Side-chain changes in a minibinder against a Burkholderiaceae lysozyme inhibitor

The surface covered by the binder was a stretch of β-strands and adjoining loops on a lysozyme inhibitor from Burkholderiaceae. It presented tyrosines and aliphatic side chains together with several charged residues. The binder was a helical protein of 80 residues, and each variant was made from, and compared with, the best design up to that point, called the parent sequence. All structures and judgements about binding came from prediction, and none was measured.

Target sequence: MNVYRAVAVAILSLAPMVAAHAEGMCTEKEVVIFNCELEKTIASLCQSTESGTLTYRNGNGGKIGLQISDSKRIKKVFYFSNIPYAGGGEAHIGFSRLGYTYYLYDKTIRSDEGSTFSAGIVVYRGEKKISNISCNNNASIRERAYQEIAREKYRSIDAR

Starting binder sequence: NLVKDIAEALDKDVNKFDVDEAVDIVKNNPHIVEAVQKVAQKKLNEILFMSGDDSEDTLKKIDKVPYFVDKLKELMEEMQ

The two are predicted to dock like this:
Amino acid sequence: MNVYRAVAVAILSLAPMVAAHAEGMCTEKEVVIFNCELEKTIASLCQSTESGTLTYRNGNGGKIGLQISDSKRIKKVFYFSNIPYAGGGEAHIGFSRLGYTYYLYDKTIRSDEGSTFSAGIVVYRGEKKISNISCNNNASIRERAYQEIAREKYRSIDAR
Amino acid sequence: NLVKDIAEALDKDVNKFDVDEAVDIVKNNPHIVEAVQKVAQKKLNEILFMSGDDSEDTLKKIDKVPYFVDKLKELMEEMQ
């Protein structure tokens, strides 16, 4: 590395900044747990590397719409659950706002015709599903959710 | 265009939007029900995901628009 110190320093200084960050609505100081590209907005669940605070954001460009965080030491804002299938499974992250329950989900189903992958967001009012939106990207609930988010009993979201 | 008129009224001010009047328009023009349902669902999703405050104004919108969506769903089922 004798002759190439300047070049190596320049190359290395750029790569870590790109890798650390700025995915969806998460900041460069956050780790992405879920990132879902919708038709006109992006919905992300993010965790602060400094505080461990979980934050959900739905936004478009520089505009943030719904934002929910556990930053005031309210431990039980987000809840994780999952259920296995043969060759796959389904995972949820749930939270509530104004009497509505939101579930971020991913789902893998293996069948004789191959595997299907889907991810999205459903919203409930009581027992009624009032919204069901699919992600346009290959979104998934990432492994940090399994380790960092408090568990709850699994609730099926397949009902109409 | 009735669908456009309903969409503009819903976008202009949800709190002034008359759900019963809009439902009556759809009842008298059943061919537009699917298009109006899509407009209403799009507005519902906008409120659910992009209204970031908990004001009384937002609380009223988050109740009114689901009611409209439900009435349109009932009409679509009756027209089957």

The starting design met the target through its third helix, its fourth helix and the loop between them. On the third helix, binder Leu44, Leu48 and Phe49 lay across a patch that included target Tyr100, Tyr102, Val123 and Ile130. The loop ran past target Gly65, Arg97 and Leu98, and the fourth helix reached target Arg125 and Lys128.

The M50K variant was far less likely to bind than the starting design, by the model. In the binder's loop, Met50 had rested against target Thr41, Asn58, Gly59 and Gly65, whereas the lysine kept only Thr41. Backbone hydrogen bonds from binder Phe49 to target Leu66 and from binder Asp53 to target Arg97 also disappeared. A positive charge was probably unwelcome at this site, and the mutation was discarded.

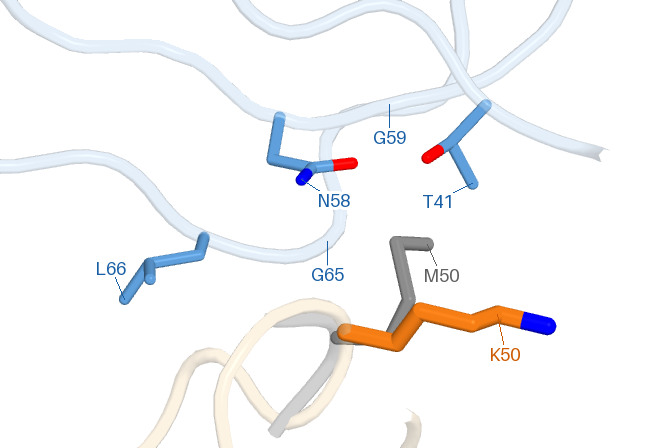
M50K beside target Thr41, Asn58, Gly59 and Gly65, with the old side chain in gray, the new one in orange and target residues in blue. Here and below, any dashes link polar atoms that lie close in one sampled model; some don't hold up in repeat predictions, and the text doesn't count them.

P66E, in the fourth helix, was expected to help. The proline had only grazed target Tyr100, but the glutamate formed salt bridges with target Arg125 and Lys128 and lay against Ile130. Backbone hydrogen bonds shifted elsewhere: binder Leu48 gained one to target Arg97 and binder Gly52 to target Gly65, while those of binder Phe49, Asp53 and Ile62 were lost. The acid plausibly complemented the basic pair, and removing a proline may also have steadied the helix. This variant became the parent sequence.

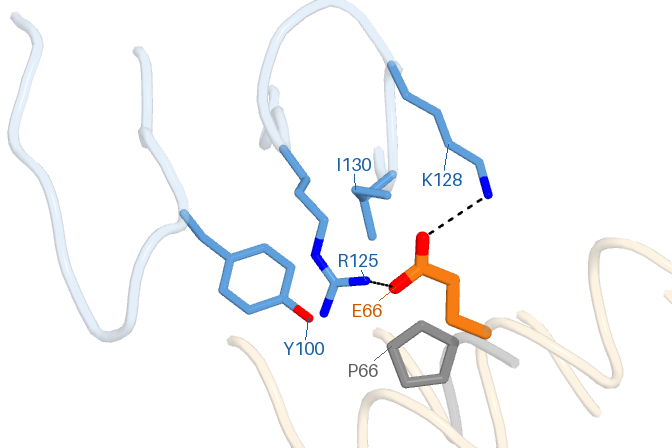
P66E with target Tyr100, Arg125, Lys128 and Ile130.

With L44P, predicted binding became far less likely. Binder Leu44 had leaned on target Ile130 from the third helix, and the variant could not be placed reliably on the target. Proline lacks the amide hydrogen needed for helical hydrogen bonding, so the damage may have extended to the helix itself.

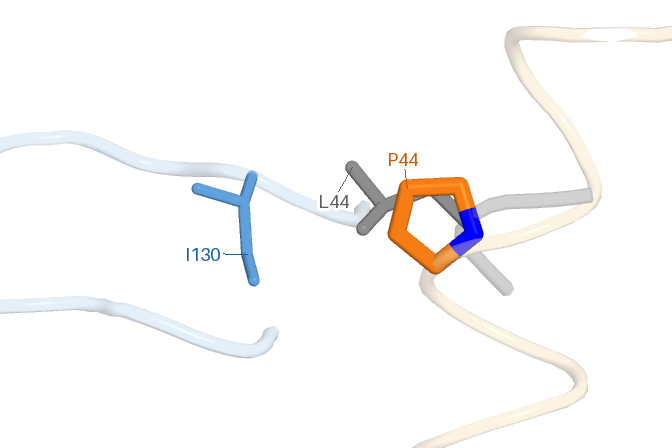
L44P next to target Ile130.

The loop mutations S51T/G52I/D54E were together expected to hurt. Thr51 retained the backbone hydrogen bond to target Arg97, Ile52 kept the one to target Gly65 while adding packing there, and Glu54 preserved the contacts with target Arg97 and Leu98. Binder Asn45 even gained contact with target Ile133. The contacts therefore did not explain the decline, and the parent sequence was retained.

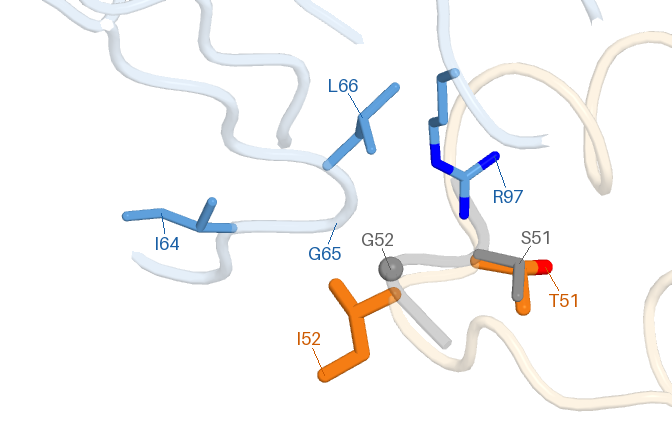
G52I and S51T near target Ile64, Gly65, Leu66 and Arg97.

By the model, D54Y made binding less likely. Binder Asp54 had formed a salt bridge with target Arg97 and touched Leu98. The tyrosine kept Leu98, reached target Tyr100 and hydrogen-bonded to Tyr102, but the salt bridge was gone, as were the backbone hydrogen bonds from binder Leu48 and Ser51 to Arg97. The new aromatic contacts apparently did not repay the loosened hold on this arginine.

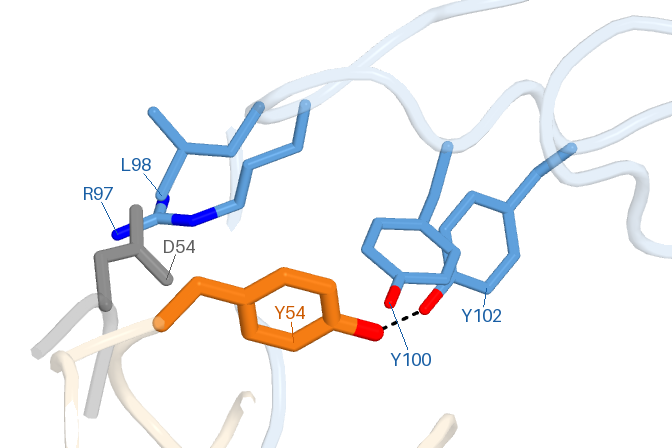
D54Y among target Arg97, Leu98, Tyr100 and Tyr102.

L44V/M50R/S51Y was expected to hurt severely. The shorter Val44 scarcely reached target Ile130, Arg50 left the methionine's site and came close to the like charge of target Lys40, and Tyr51 made no lasting contact where the serine's backbone had bonded to target Arg97. Binder Leu48 also lost its backbone hydrogen bonds to the target. The result echoed M50K in placing a positive charge at position 50, although no single mutation could be blamed.

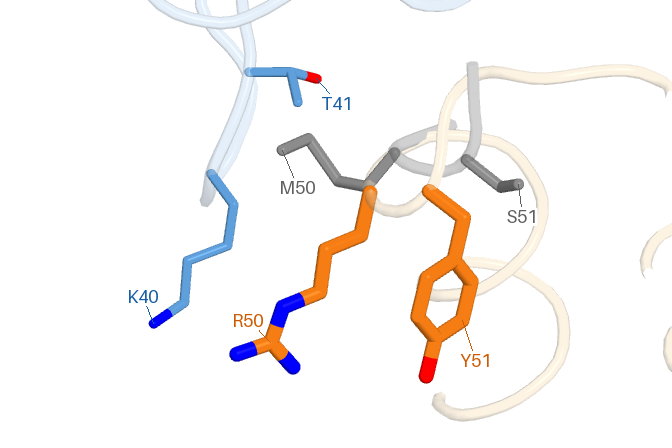
M50R and S51Y near target Lys40 and Thr41, with the old binder laid onto the new pose.

The variant L44Y/N45S/D70Y was far less likely to bind, in the model's estimate. In the parent sequence, Leu44 touched target Ile130, Asn45 hydrogen-bonded to target Ser131, and Asp70 paired with target Lys128. The mutations altered contact residues on both helices at once, and no dependable arrangement of the complex emerged to show which mattered most.

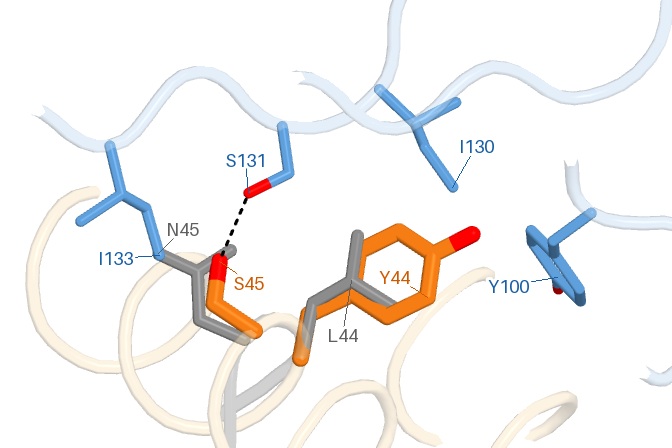
L44Y and N45S with target Tyr100, Ile130, Ser131 and Ile133.

I47D/L48D/F49T sharply lowered the modelled likelihood of binding. Binder Ile47 had only brushed target Arg97, but the Leu48 backbone had bonded to target Arg97 and Tyr102, and Phe49 had sat among target Tyr102, Ile121, Val123 and Ile133. The variant's position on the target was left uncertain. A run of small polar side chains was presumably a poor match for this largely nonpolar patch, and may also have weakened the end of the helix.

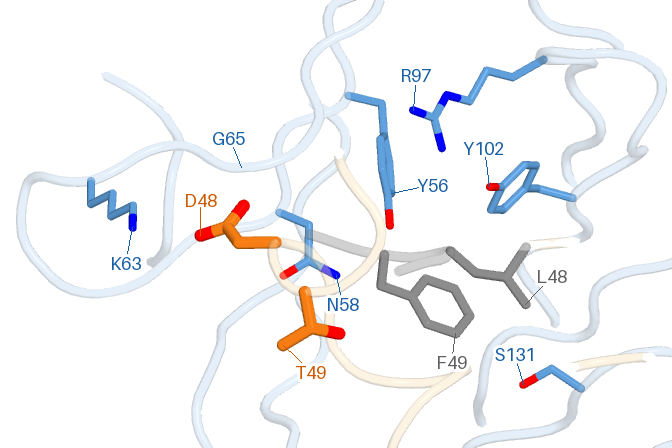
F49T and L48D near target Asn58, Arg97 and Tyr102, with the variant laid onto the earlier design's pose.

T58D, in the fourth helix, was expected to hurt. The threonine had made marginal contact with target Leu98, and the aspartate formed a salt bridge with target Arg97. That apparent gain left the outcome unexplained, although an extra acid may have had little to offer an arginine already paired with binder Asp54.

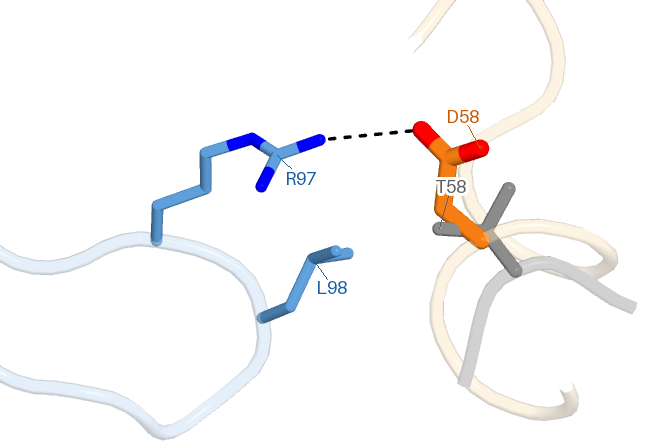
T58D beside target Arg97 and Leu98.

M50N left the predicted likelihood of binding about the same. The asparagine stayed near target Thr41, Asn58, Gly59 and Gly65, but touched them only lightly where the methionine had fitted closely. Set beside M50K, this suggested that the methionine's packing was dispensable and that the lysine's charge had been the greater problem. The parent sequence kept Met50.

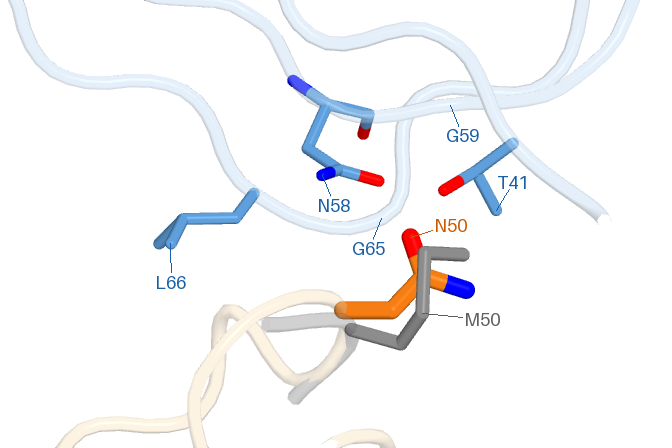
M50N with target Thr41, Asn58, Gly59, Gly65 and Leu66.

The combination D53T/I62V/E66A was less likely to bind, by the model. Binder position 53 remained only loosely in touch with the target, and Val62 met target Tyr100 as the isoleucine had. Ala66, however, gave up the salt bridges to target Arg125 and Lys128 and the contact with Ile130, and new contacts from binder Leu59, Asp63 and Asp70 did not compensate. Loss of the glutamate was the likeliest cause, though this variant did not isolate it.

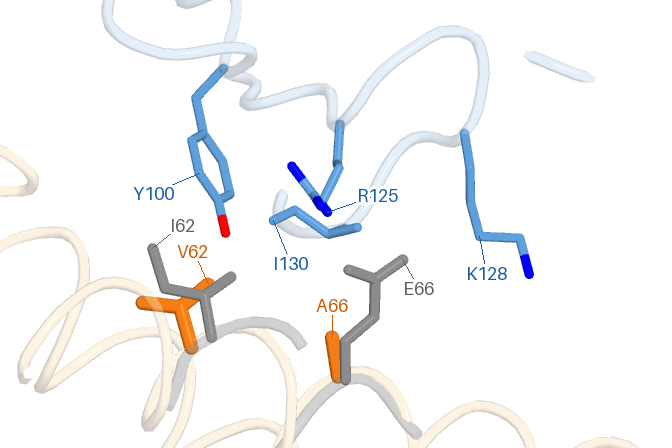
E66A and I62V with target Tyr100, Arg125, Lys128 and Ile130.

F49E was expected neither to help nor to hurt appreciably. The glutamate lost the ring's contacts with target Ile121, Val123 and Ile133 but stayed against Tyr102, hydrogen-bonded to target Tyr56 and Asn58, and restored the backbone bond to Leu66. Binder Lys42 gained a salt bridge with target Glu39, while binder Gly52 lost its bond to target Gly65. Polar contacts at the rim of the site seemed to substitute for nonpolar ones within it. The mutation was not carried forward.

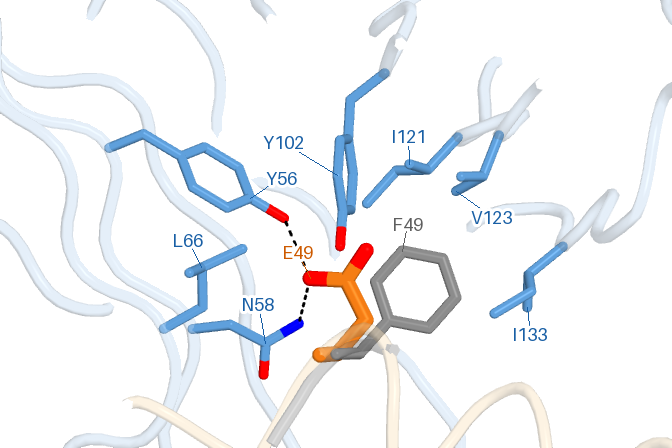
F49E among target Tyr56, Asn58, Tyr102, Ile121, Val123 and Ile133.

For K27D/N45Q/F49D, the model made binding far less likely and settled on no trustworthy complex. Binder Lys27, in the second helix, had no regular contact with the target, whereas Asn45 had bonded to target Ser131 and Phe49 had covered the patch around target Ile121. Aspartate may have been too short to make the bonds that glutamate found at position 49, but either accompanying mutation could also have been responsible.

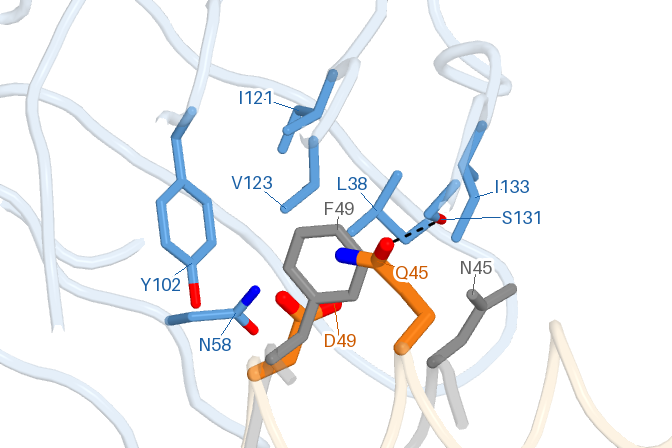
F49D and N45Q near target Asn58, Tyr102, Ile121, Ser131 and Ile133.

L44Y/D54R/D70H was expected to hurt greatly. It removed the acids that had paired with target Arg97 and Lys128 and put a bulky ring in place of the leucine on target Ile130. Repulsion between binder Arg54 and target Arg97 was plausible, but the complex was too uncertain to confirm it. Both variants containing L44Y fared badly, although that mutation was never tested alone.

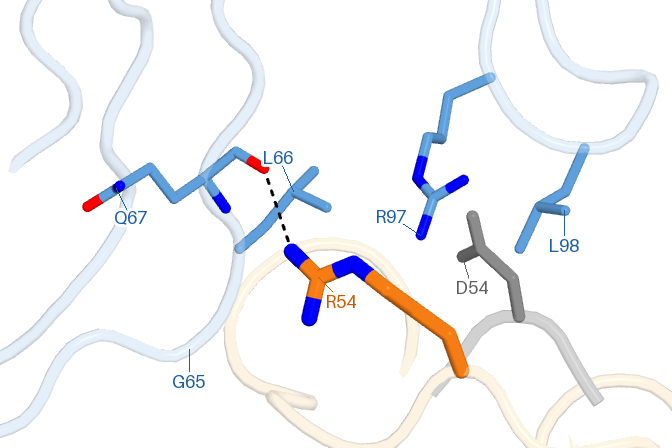
D54R with target Gly65, Leu66, Gln67, Arg97 and Leu98.

S51D/G52S/I62M was more likely to bind, by the model. Asp51 lay against target Gly65, replacing the serine's backbone bond to target Arg97. Ser52 gave up the glycine's bond to Gly65 and sat loosely by target Arg97 and Leu98, while Met62 kept the contact with target Tyr100. Along the third helix, binder Lys42 gained a salt bridge with target Glu39, Asn45 met target Ile133, and Phe49 exchanged target Val123 for Asn58. Binder Met50 withdrew from target Thr41 and Asn58. A rearranged loop may have let the helix seat better, but the credit belonged to the set, which was carried into the parent sequence.

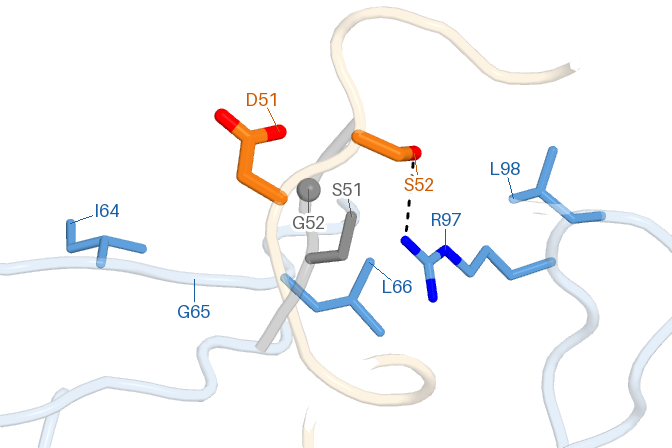
S51D and G52S near target Gly65, Leu66, Arg97 and Leu98.

Against this parent sequence, L48D was expected to hurt badly. Binder Leu48 had nestled against target Tyr100 and Val123 while its backbone bonded to target Arg97 and Tyr102. With aspartate there, no convincing docked structure was obtained, probably because burying a charge against those side chains was costly. This mutation might likewise have been enough to account for the I47D/L48D/F49T result.

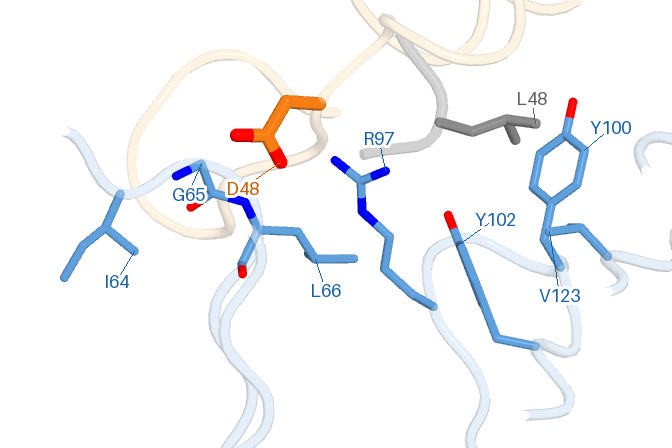
L48D near target Arg97, Tyr100, Tyr102 and Val123, with the variant laid onto the earlier design's pose.

L48Y made modelled binding far less likely. The tyrosine preserved the backbone hydrogen bonds and the contact with target Tyr100, but lay against target Ile130 and Ser131 instead of Val123. Binder Gln41 and Leu44 both lost their hold on Ile130, even as binder Phe49 and Met50 recovered some earlier contacts. The larger ring appeared to displace its neighbors along the helix, suggesting that size mattered here as well as polarity.

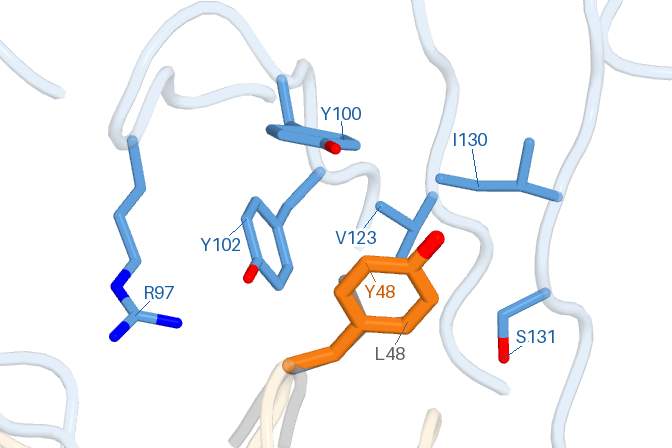
L48Y among target Tyr100, Val123, Ile130 and Ser131.

The best design overall carried S51D/G52S/I62M/P66E. Its interface was predicted with confidence, and by the model it was far more likely to bind than the starting design.

Final binder sequence: NLVKDIAEALDKDVNKFDVDEAVDIVKNNPHIVEAVQKVAQKKLNEILFMDSDDSEDTLKKMDKVEYFVDKLKELMEEMQ

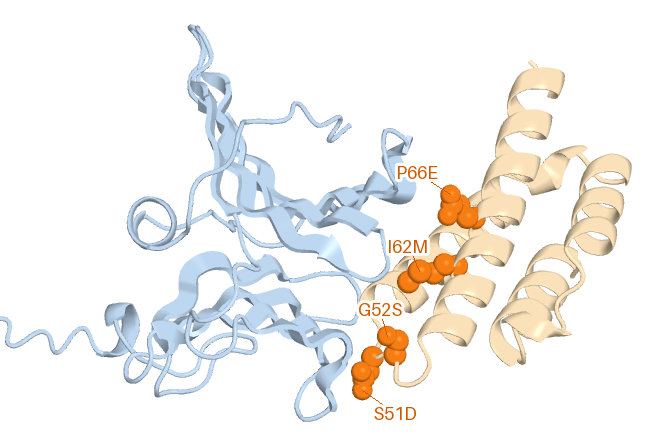
The whole final complex, with the target in pale blue, the binder in pale orange and the side chains that differ from the start as orange spheres.

Taken together, the predictions favored an unbroken third helix with medium-sized aliphatic side chains at binder positions 44 and 48, where leucines met target Ile130, Tyr100 and Val123. Around them, binder Gln41, Lys42 and Asn45 supplied polar contacts to the target's Ile130 backbone, Glu39 and Ser131. Position 49 accepted either phenylalanine or a glutamate able to reach target Tyr56 and Asn58, and position 50 accepted neutral methionine or asparagine. The target's basic residues were best met by well-placed acids: binder Glu66 at Arg125 and Lys128, flanked by Asp63 and Asp70. In the loop the predictions favored keeping Asp54, and preferred Asp51 and Ser52 as a set with Met62 in the fourth helix. They disfavored proline at position 44, aspartate or tyrosine at 48, a positive charge at 50, tyrosine at 54 and an additional aspartate at 58, even where such changes brought new contacts.